Scientist: The target is a WXG100 family type VII secretion target from Gammaproteobacteria.

Target sequence: MNKLNNITLTEYDFRQLNLMKETLGAYVENKIPLNVLIDRLRDLLDCLQDVNNEWKEQFYEHWLSLEQVYAVALDRNEPQSQYESYINDSVKGMDSLLGL

Starting minibinder: MSRERRARARKRLGRVLKAKFERNSARALVEKALDHPDVDPEALERLRRVVERVLEEAEEDEDEDEIAERIEEGLGPEGARAAIDIIAIVLGLR

In silico complex, binder last:
Amino acid sequence: MNKLNNITLTEYDFRQLNLMKETLGAYVENKIPLNVLIDRLRDLLDCLQDVNNEWKEQFYEHWLSLEQVYAVALDRNEPQSQYESYINDSVKGMDSLLGL
Amino acid sequence: MSRERRARARKRLGRVLKAKFERNSARALVEKALDHPDVDPEALERLRRVVERVLEEAEEDEDEDEIAERIEEGLGPEGARAAIDIIAIVLGLR
């Protein structure tokens, strides 16, 4: 159970969370690359105002996992597919947190 | 080609390290890394020292990308490679 189910959301934060969900969906549908997903999610996450810190920290951990894997793969000149299980785990975690 | 790729990776590394030291605390990263026999403790200490110095010197309104660039510059090419290896080890990547 994610923490958003137990929190009154502002209209602004509700819209930002929906944009995050749409951005994640776009990545899953191969409409944007991983680096674009990482950058857009960070910008949207930084805009949230009244979402509790525990939720934000959990989301940031998944976001940071993507950023770390991307940096490692890029430095080592390795295909993103080599780390697909790590990426998918983080995407699933984010999807779960946004499922509200 | 490889120079541009490494530069892009190094910018991302700077942002990763800033985020880890600000949100997950340096203690969590260092504690996990110290438990790994493959981590070079001198490389870890240099990494910690560079990042903590840059963050301590950073102004409250300083741009995140500028802080990340100063981290990358403080590490240098060898420090950045060591940081990538430490991150990979801690994450359990090959």

Colleague: All structures and effects on binding here are computed, so they are presumably reasonable guesses, but none is measured.

Scientist: What happens in the first trial, with Arg23 to Tyr in the binder's first helix?

Colleague: It is predicted to weaken binding. Both side chains rest against the target's Tyr60, so the contacts don't explain the loss. The starting design remains the running best.

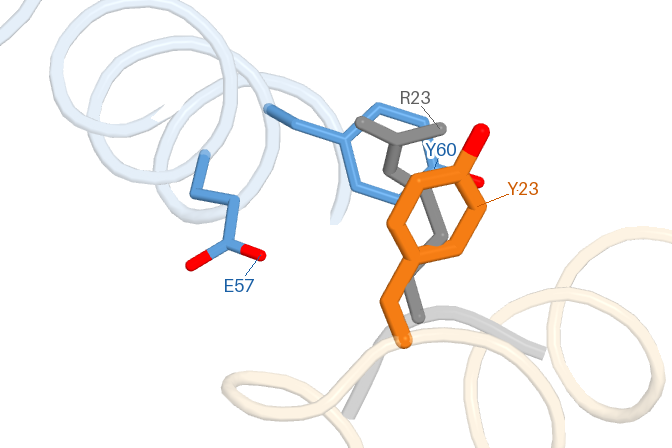
Arg23 to Tyr near the target's Glu57 and Tyr60, with the old side chain gray, the new one orange and target residues blue. Only one of the repeated predictions is pictured each time, with dashes for its possible hydrogen bonds; only those that persist from model to model count as bonds in the text.

Scientist: And Arg5 to Leu, early in that helix?

Colleague: The modelled interaction gets weaker. Arg5 hydrogen-bonds to the target's backbone at Leu74 and Asp75 and lies against Leu74 and Asn77. Leucine, whose side chain cannot form hydrogen bonds, only grazes Leu74.

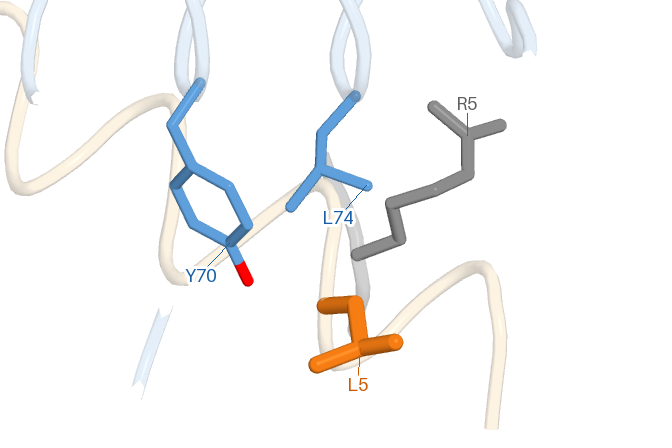
Arg5 to Leu near the target's Tyr70 and Leu74, with the old binder laid onto the new pose.

Scientist: What about the binder's Arg15 to Val?

Colleague: That is a poorer predicted binder. Arg15 forms salt bridges with the target's Asp39 and Glu67, whereas valine just brushes Arg42, Trp63 and Glu67. This acidic patch probably favors a long, positive side chain.

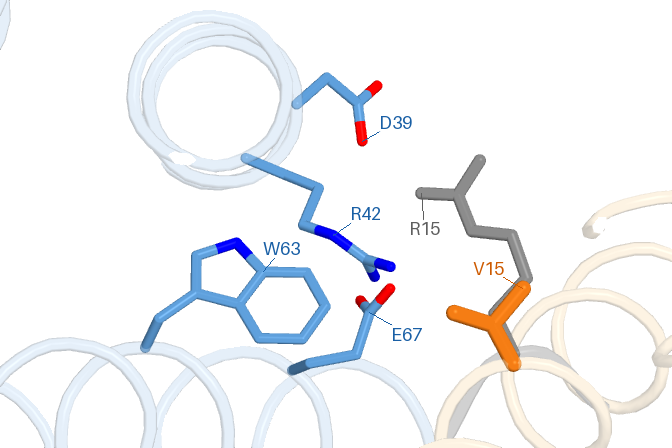
Arg15 to Val near the target's Asp39, Arg42, Trp63 and Glu67.

Scientist: How does Arg94 to Leu fare, at the binder's tail?

Colleague: It is predicted to be neutral and isn't kept. Arginine hardly reaches the target's Arg76 and Gln82, and leucine makes no lasting contact, so little seems at stake.

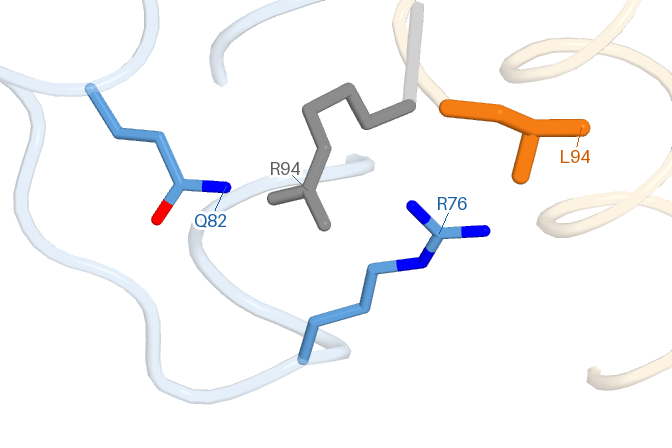
Arg94 to Leu near the target's Arg76 and Gln82.

Scientist: And Ile84 to Tyr, in the binder's fifth helix?

Colleague: It is predicted to impair binding severely. Ile84 nestles against the target's Ala71, Val72 and Asp75. With tyrosine the complex cannot be modelled reliably, perhaps because the ring is too bulky.

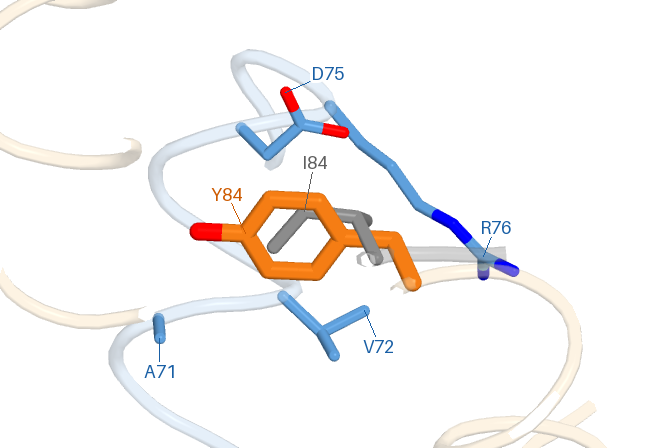
Ile84 to Tyr near the target's Ala71, Val72, Asp75 and Arg76.

Scientist: Back in the first helix, what does Arg10 to Lys do?

Colleague: The substitution is predicted to be deleterious. Arg10 forms a salt bridge with the target's Asp75, while lysine makes no stable contact. It keeps the charge but may lack the reach.

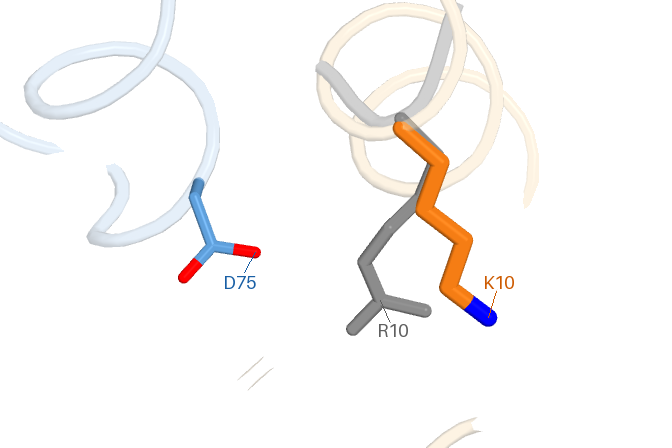
Arg10 to Lys near the target's Asp75.

Scientist: What about the binder's Arg5 to Lys?

Colleague: The modelled interaction gets weaker. Lysine touches the target's Leu74 and hydrogen-bonds to Asn77, but the backbone bonds vanish, and the binder's Arg8 leaves Leu74. Arginine's forked tip, with several hydrogen-bond donors, seems to matter beyond its charge.

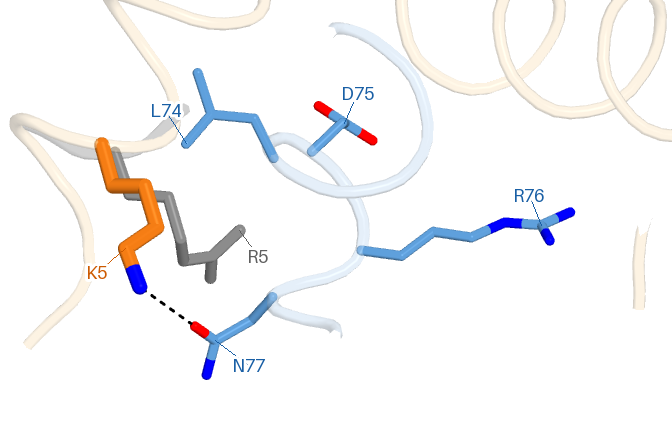
Arg5 to Lys near the target's Leu74, Asp75, Arg76 and Asn77.

Scientist: And Glu64 to Leu, in the binder's fourth helix?

Colleague: That is a much poorer predicted binder. Glu64 pairs with the target's Arg42, though it also sits near the like-charged Asp46. Leucine only skims Arg42, and the binder's Arg10 loses its bridge to the target's Asp75. Glutamate's attraction apparently outweighs its repulsion.

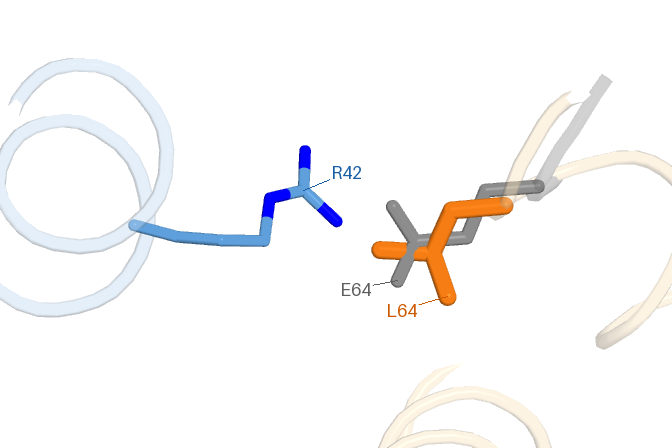
The binder's Glu64 to Leu near the target's Arg42.

Scientist: What comes of Val16 to Ile, in the first helix?

Colleague: Predicted binding is about unchanged, so valine stays. Both branched side chains sit against the target's Leu64, Glu67 and Gln68, suggesting that an extra carbon fits but adds little.

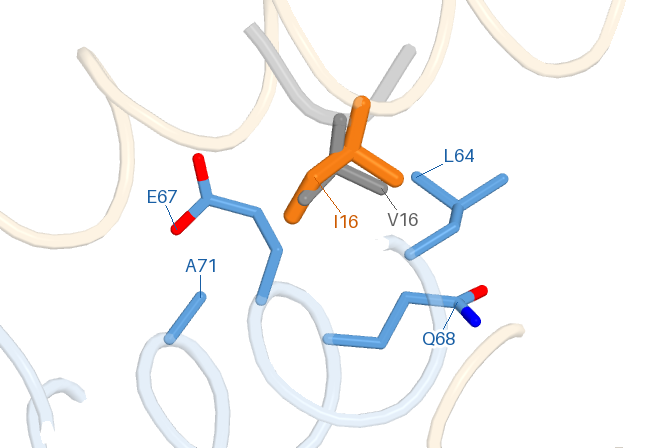
Val16 to Ile near the target's Leu64, Glu67, Gln68 and Ala71.

Scientist: And Val16 to Trp?

Colleague: It is predicted to weaken binding greatly. Valine's snug fit gives way to an uncertain placement of the binder. The double ring is probably too large for this spot.

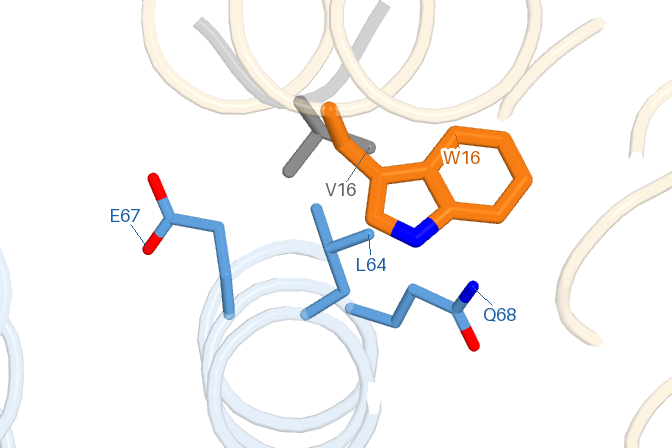
Val16 to Trp near the target's Leu64, Glu67 and Gln68.

Scientist: What about Glu42 to Asp, in the binder's third helix?

Colleague: It is predicted to improve binding and becomes the running best. Neither residue has a consistent target contact, and the binder's Arg12 even stops packing against the target's Glu67. The contacts leave this gain unexplained.

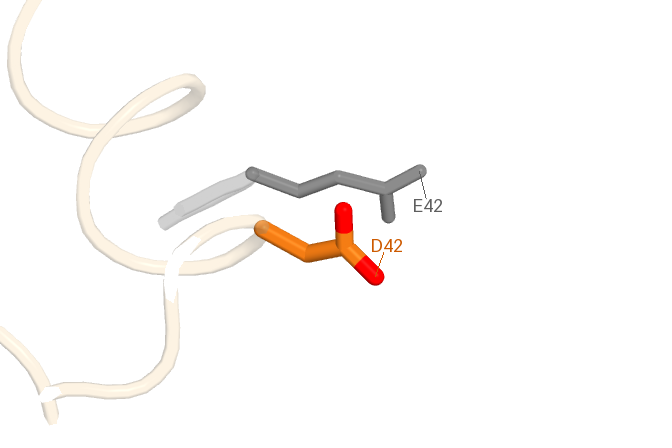
The binder's Glu42 to Asp, with no target residue close enough to be drawn.

Scientist: With Asp42 carried forward, how does the binder's Val16 to Met do?

Colleague: The modelled interaction gets weaker. Both residues touch the target's Glu67 and Gln68. Elsewhere, the binder's Ser25 gains a hydrogen bond to the target's Glu61, while the binder's Arg8 leaves Leu74. A compact, branched side chain may seat the helix better than a long, flexible one.

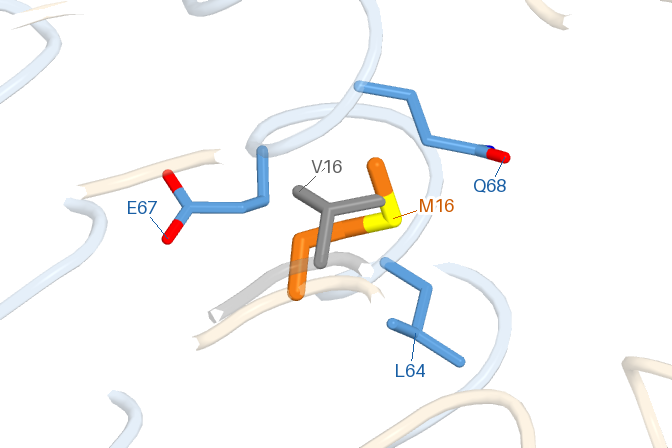
Val16 to Met near the target's Leu64, Glu67 and Gln68.

Scientist: And the binder's Arg5 to Phe?

Colleague: It is predicted to be strongly deleterious. The ring makes only glancing contact with the target's Leu74, which also loses the binder's Arg8. Hydrophobic bulk seems a poor replacement for the backbone hydrogen bonds.

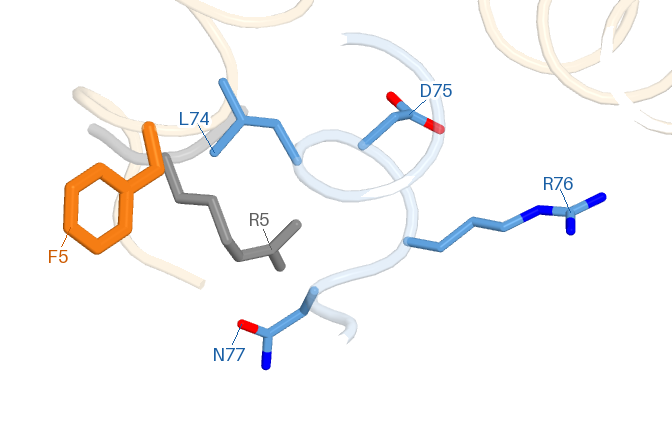
Arg5 to Phe near the target's Leu74, Asp75, Arg76 and Asn77.

Scientist: What about Arg5 to Asn?

Colleague: That is a far poorer predicted binder. Asparagine touches the target's Leu74 and hydrogen-bonds to Asn77, but seems too short for the backbone bonds. The binder's Arg10 and Asp85 also lose their salt bridges to the target's Asp75 and Arg76, respectively.

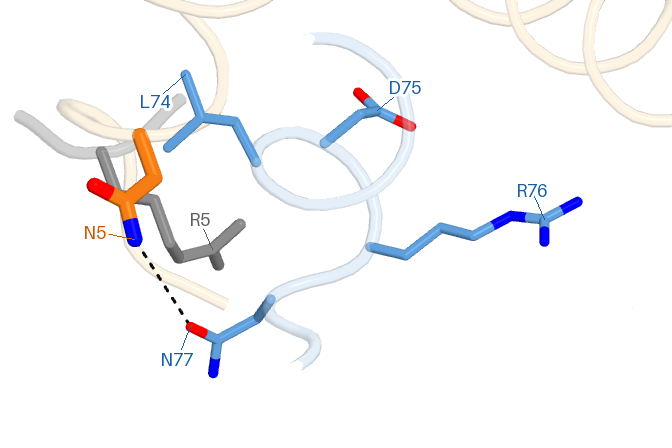
Arg5 to Asn near the target's Leu74, Asp75, Arg76 and Asn77.

Scientist: And Arg5 to Lys, now alongside Asp42?

Colleague: It is again predicted to impair binding. Lysine once more trades the bonds to the target's backbone for one to Asn77, which apparently doesn't make up the difference.

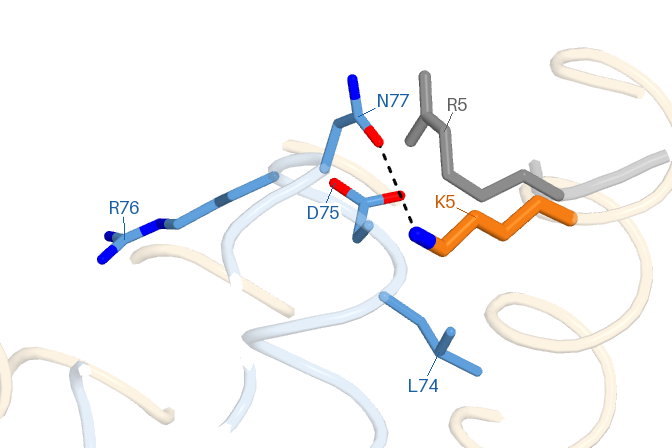
Arg5 to Lys near the target's Leu74, Asp75, Arg76 and Asn77.

Scientist: How does the binder's Ile84 to Trp fare?

Colleague: The modelled interaction gets much weaker. As with tyrosine, no dependable arrangement emerges. Where isoleucine meets the target's Ala71, Val72 and Asp75, there is probably no room for a large aromatic.

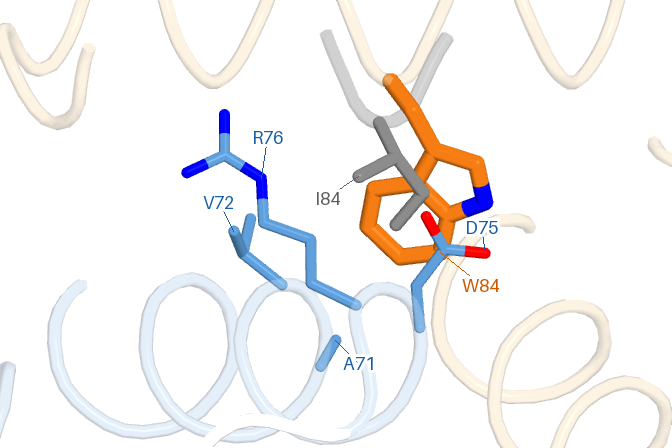
Ile84 to Trp near the target's Ala71, Val72, Asp75 and Arg76.

Scientist: What does Arg23 to Tyr do on this running best?

Colleague: It is predicted to weaken binding sharply. Here Arg23 lies against the target's Tyr60 and also forms a salt bridge with Glu57. Tyrosine keeps only the Tyr60 contact, which may explain why the penalty is larger than before.

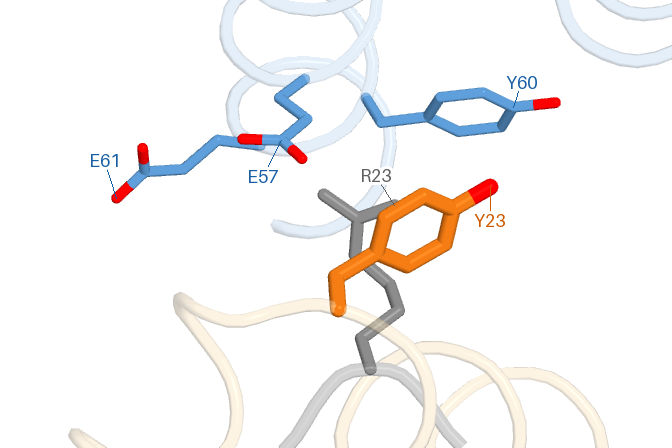
Arg23 to Tyr near the target's Glu57, Tyr60 and Glu61.

Scientist: And the binder's Arg15 to Met?

Colleague: It is predicted to be deleterious. In this design Arg15 only grazes the target's Asp39 and Glu67, while methionine leans on the target's Arg42. As with valine, losing a positive charge near those acids may be the cost, even without firm salt bridges.

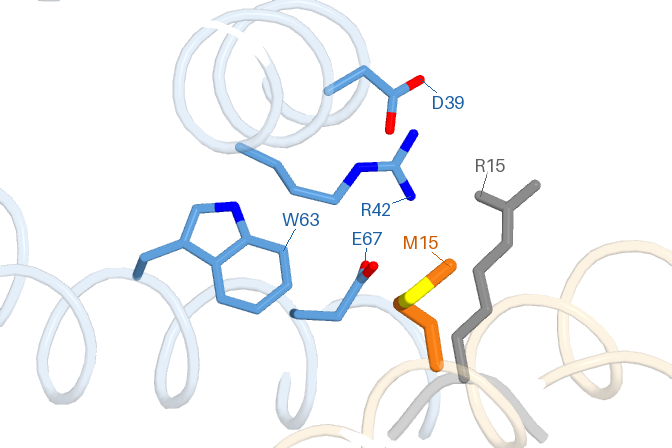
Arg15 to Met near the target's Asp39, Arg42, Trp63 and Glu67.

Scientist: What about Leu91 to Lys, in the binder's fifth helix?

Colleague: It is predicted to strengthen binding and becomes the running best. Leucine touches only the target's Gln68. Lysine keeps that contact and also lies against Ser65, hydrogen-bonding to it. A long chain with a polar tip seems to suit this polar patch, although the binder's Arg10 loses its bridge to the target's Asp75.

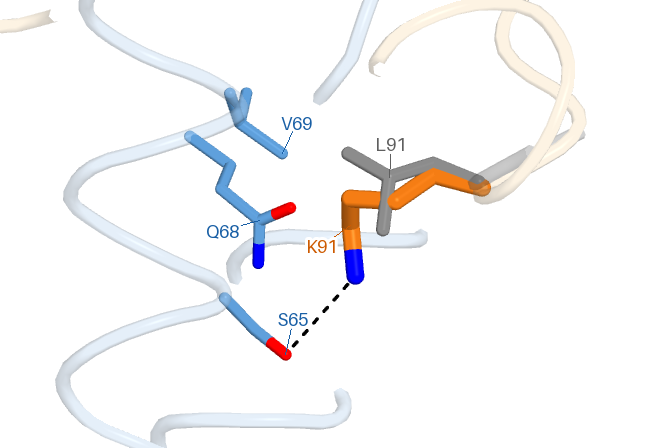
Leu91 to Lys near the target's Ser65, Gln68 and Val69.

Scientist: Which design is best overall?

Colleague: The one carrying Glu42 to Asp and Leu91 to Lys. It is a far better predicted binder than the start, with a confidently modelled interface.

Its sequence: MSRERRARARKRLGRVLKAKFERNSARALVEKALDHPDVDPDALERLRRVVERVLEEAEEDEDEDEIAERIEEGLGPEGARAAIDIIAIVKGLR

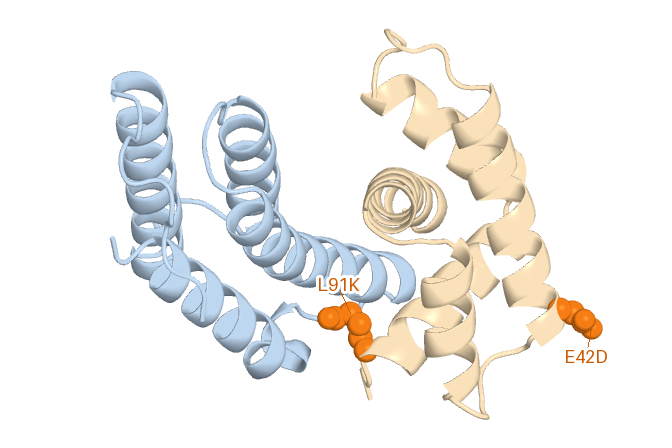
The final complex, with the target pale blue, the binder pale orange and the side chains that differ from the start as orange spheres.

Scientist: So what does this target want from a binder?

Colleague: The predictions favor arginines along the binder's first helix: Arg5 for the target's backbone at Leu74 and Asp75, Arg15 near Asp39, and Arg23 by Tyr60 and Glu57. The binder's Arg12 also bridges to the target's Asp39 and Glu67, though it was never varied. Arginine is preferred to lysine at binder position 10, even though its salt bridge comes and goes.

They favor compact hydrophobic residues where the helices meet: valine or isoleucine at binder position 16, and isoleucine at 84. Around these, the binder does best with Glu64 facing the target's Arg42, Lys91 reaching the target's Ser65, and, for unclear reasons, aspartate at its own position 42.

The predictions argue against large aromatics at binder positions 16 and 84, against trading the charged residues at 5, 15, 23 and 64 for uncharged ones, and against assuming that lysine can stand in for arginine.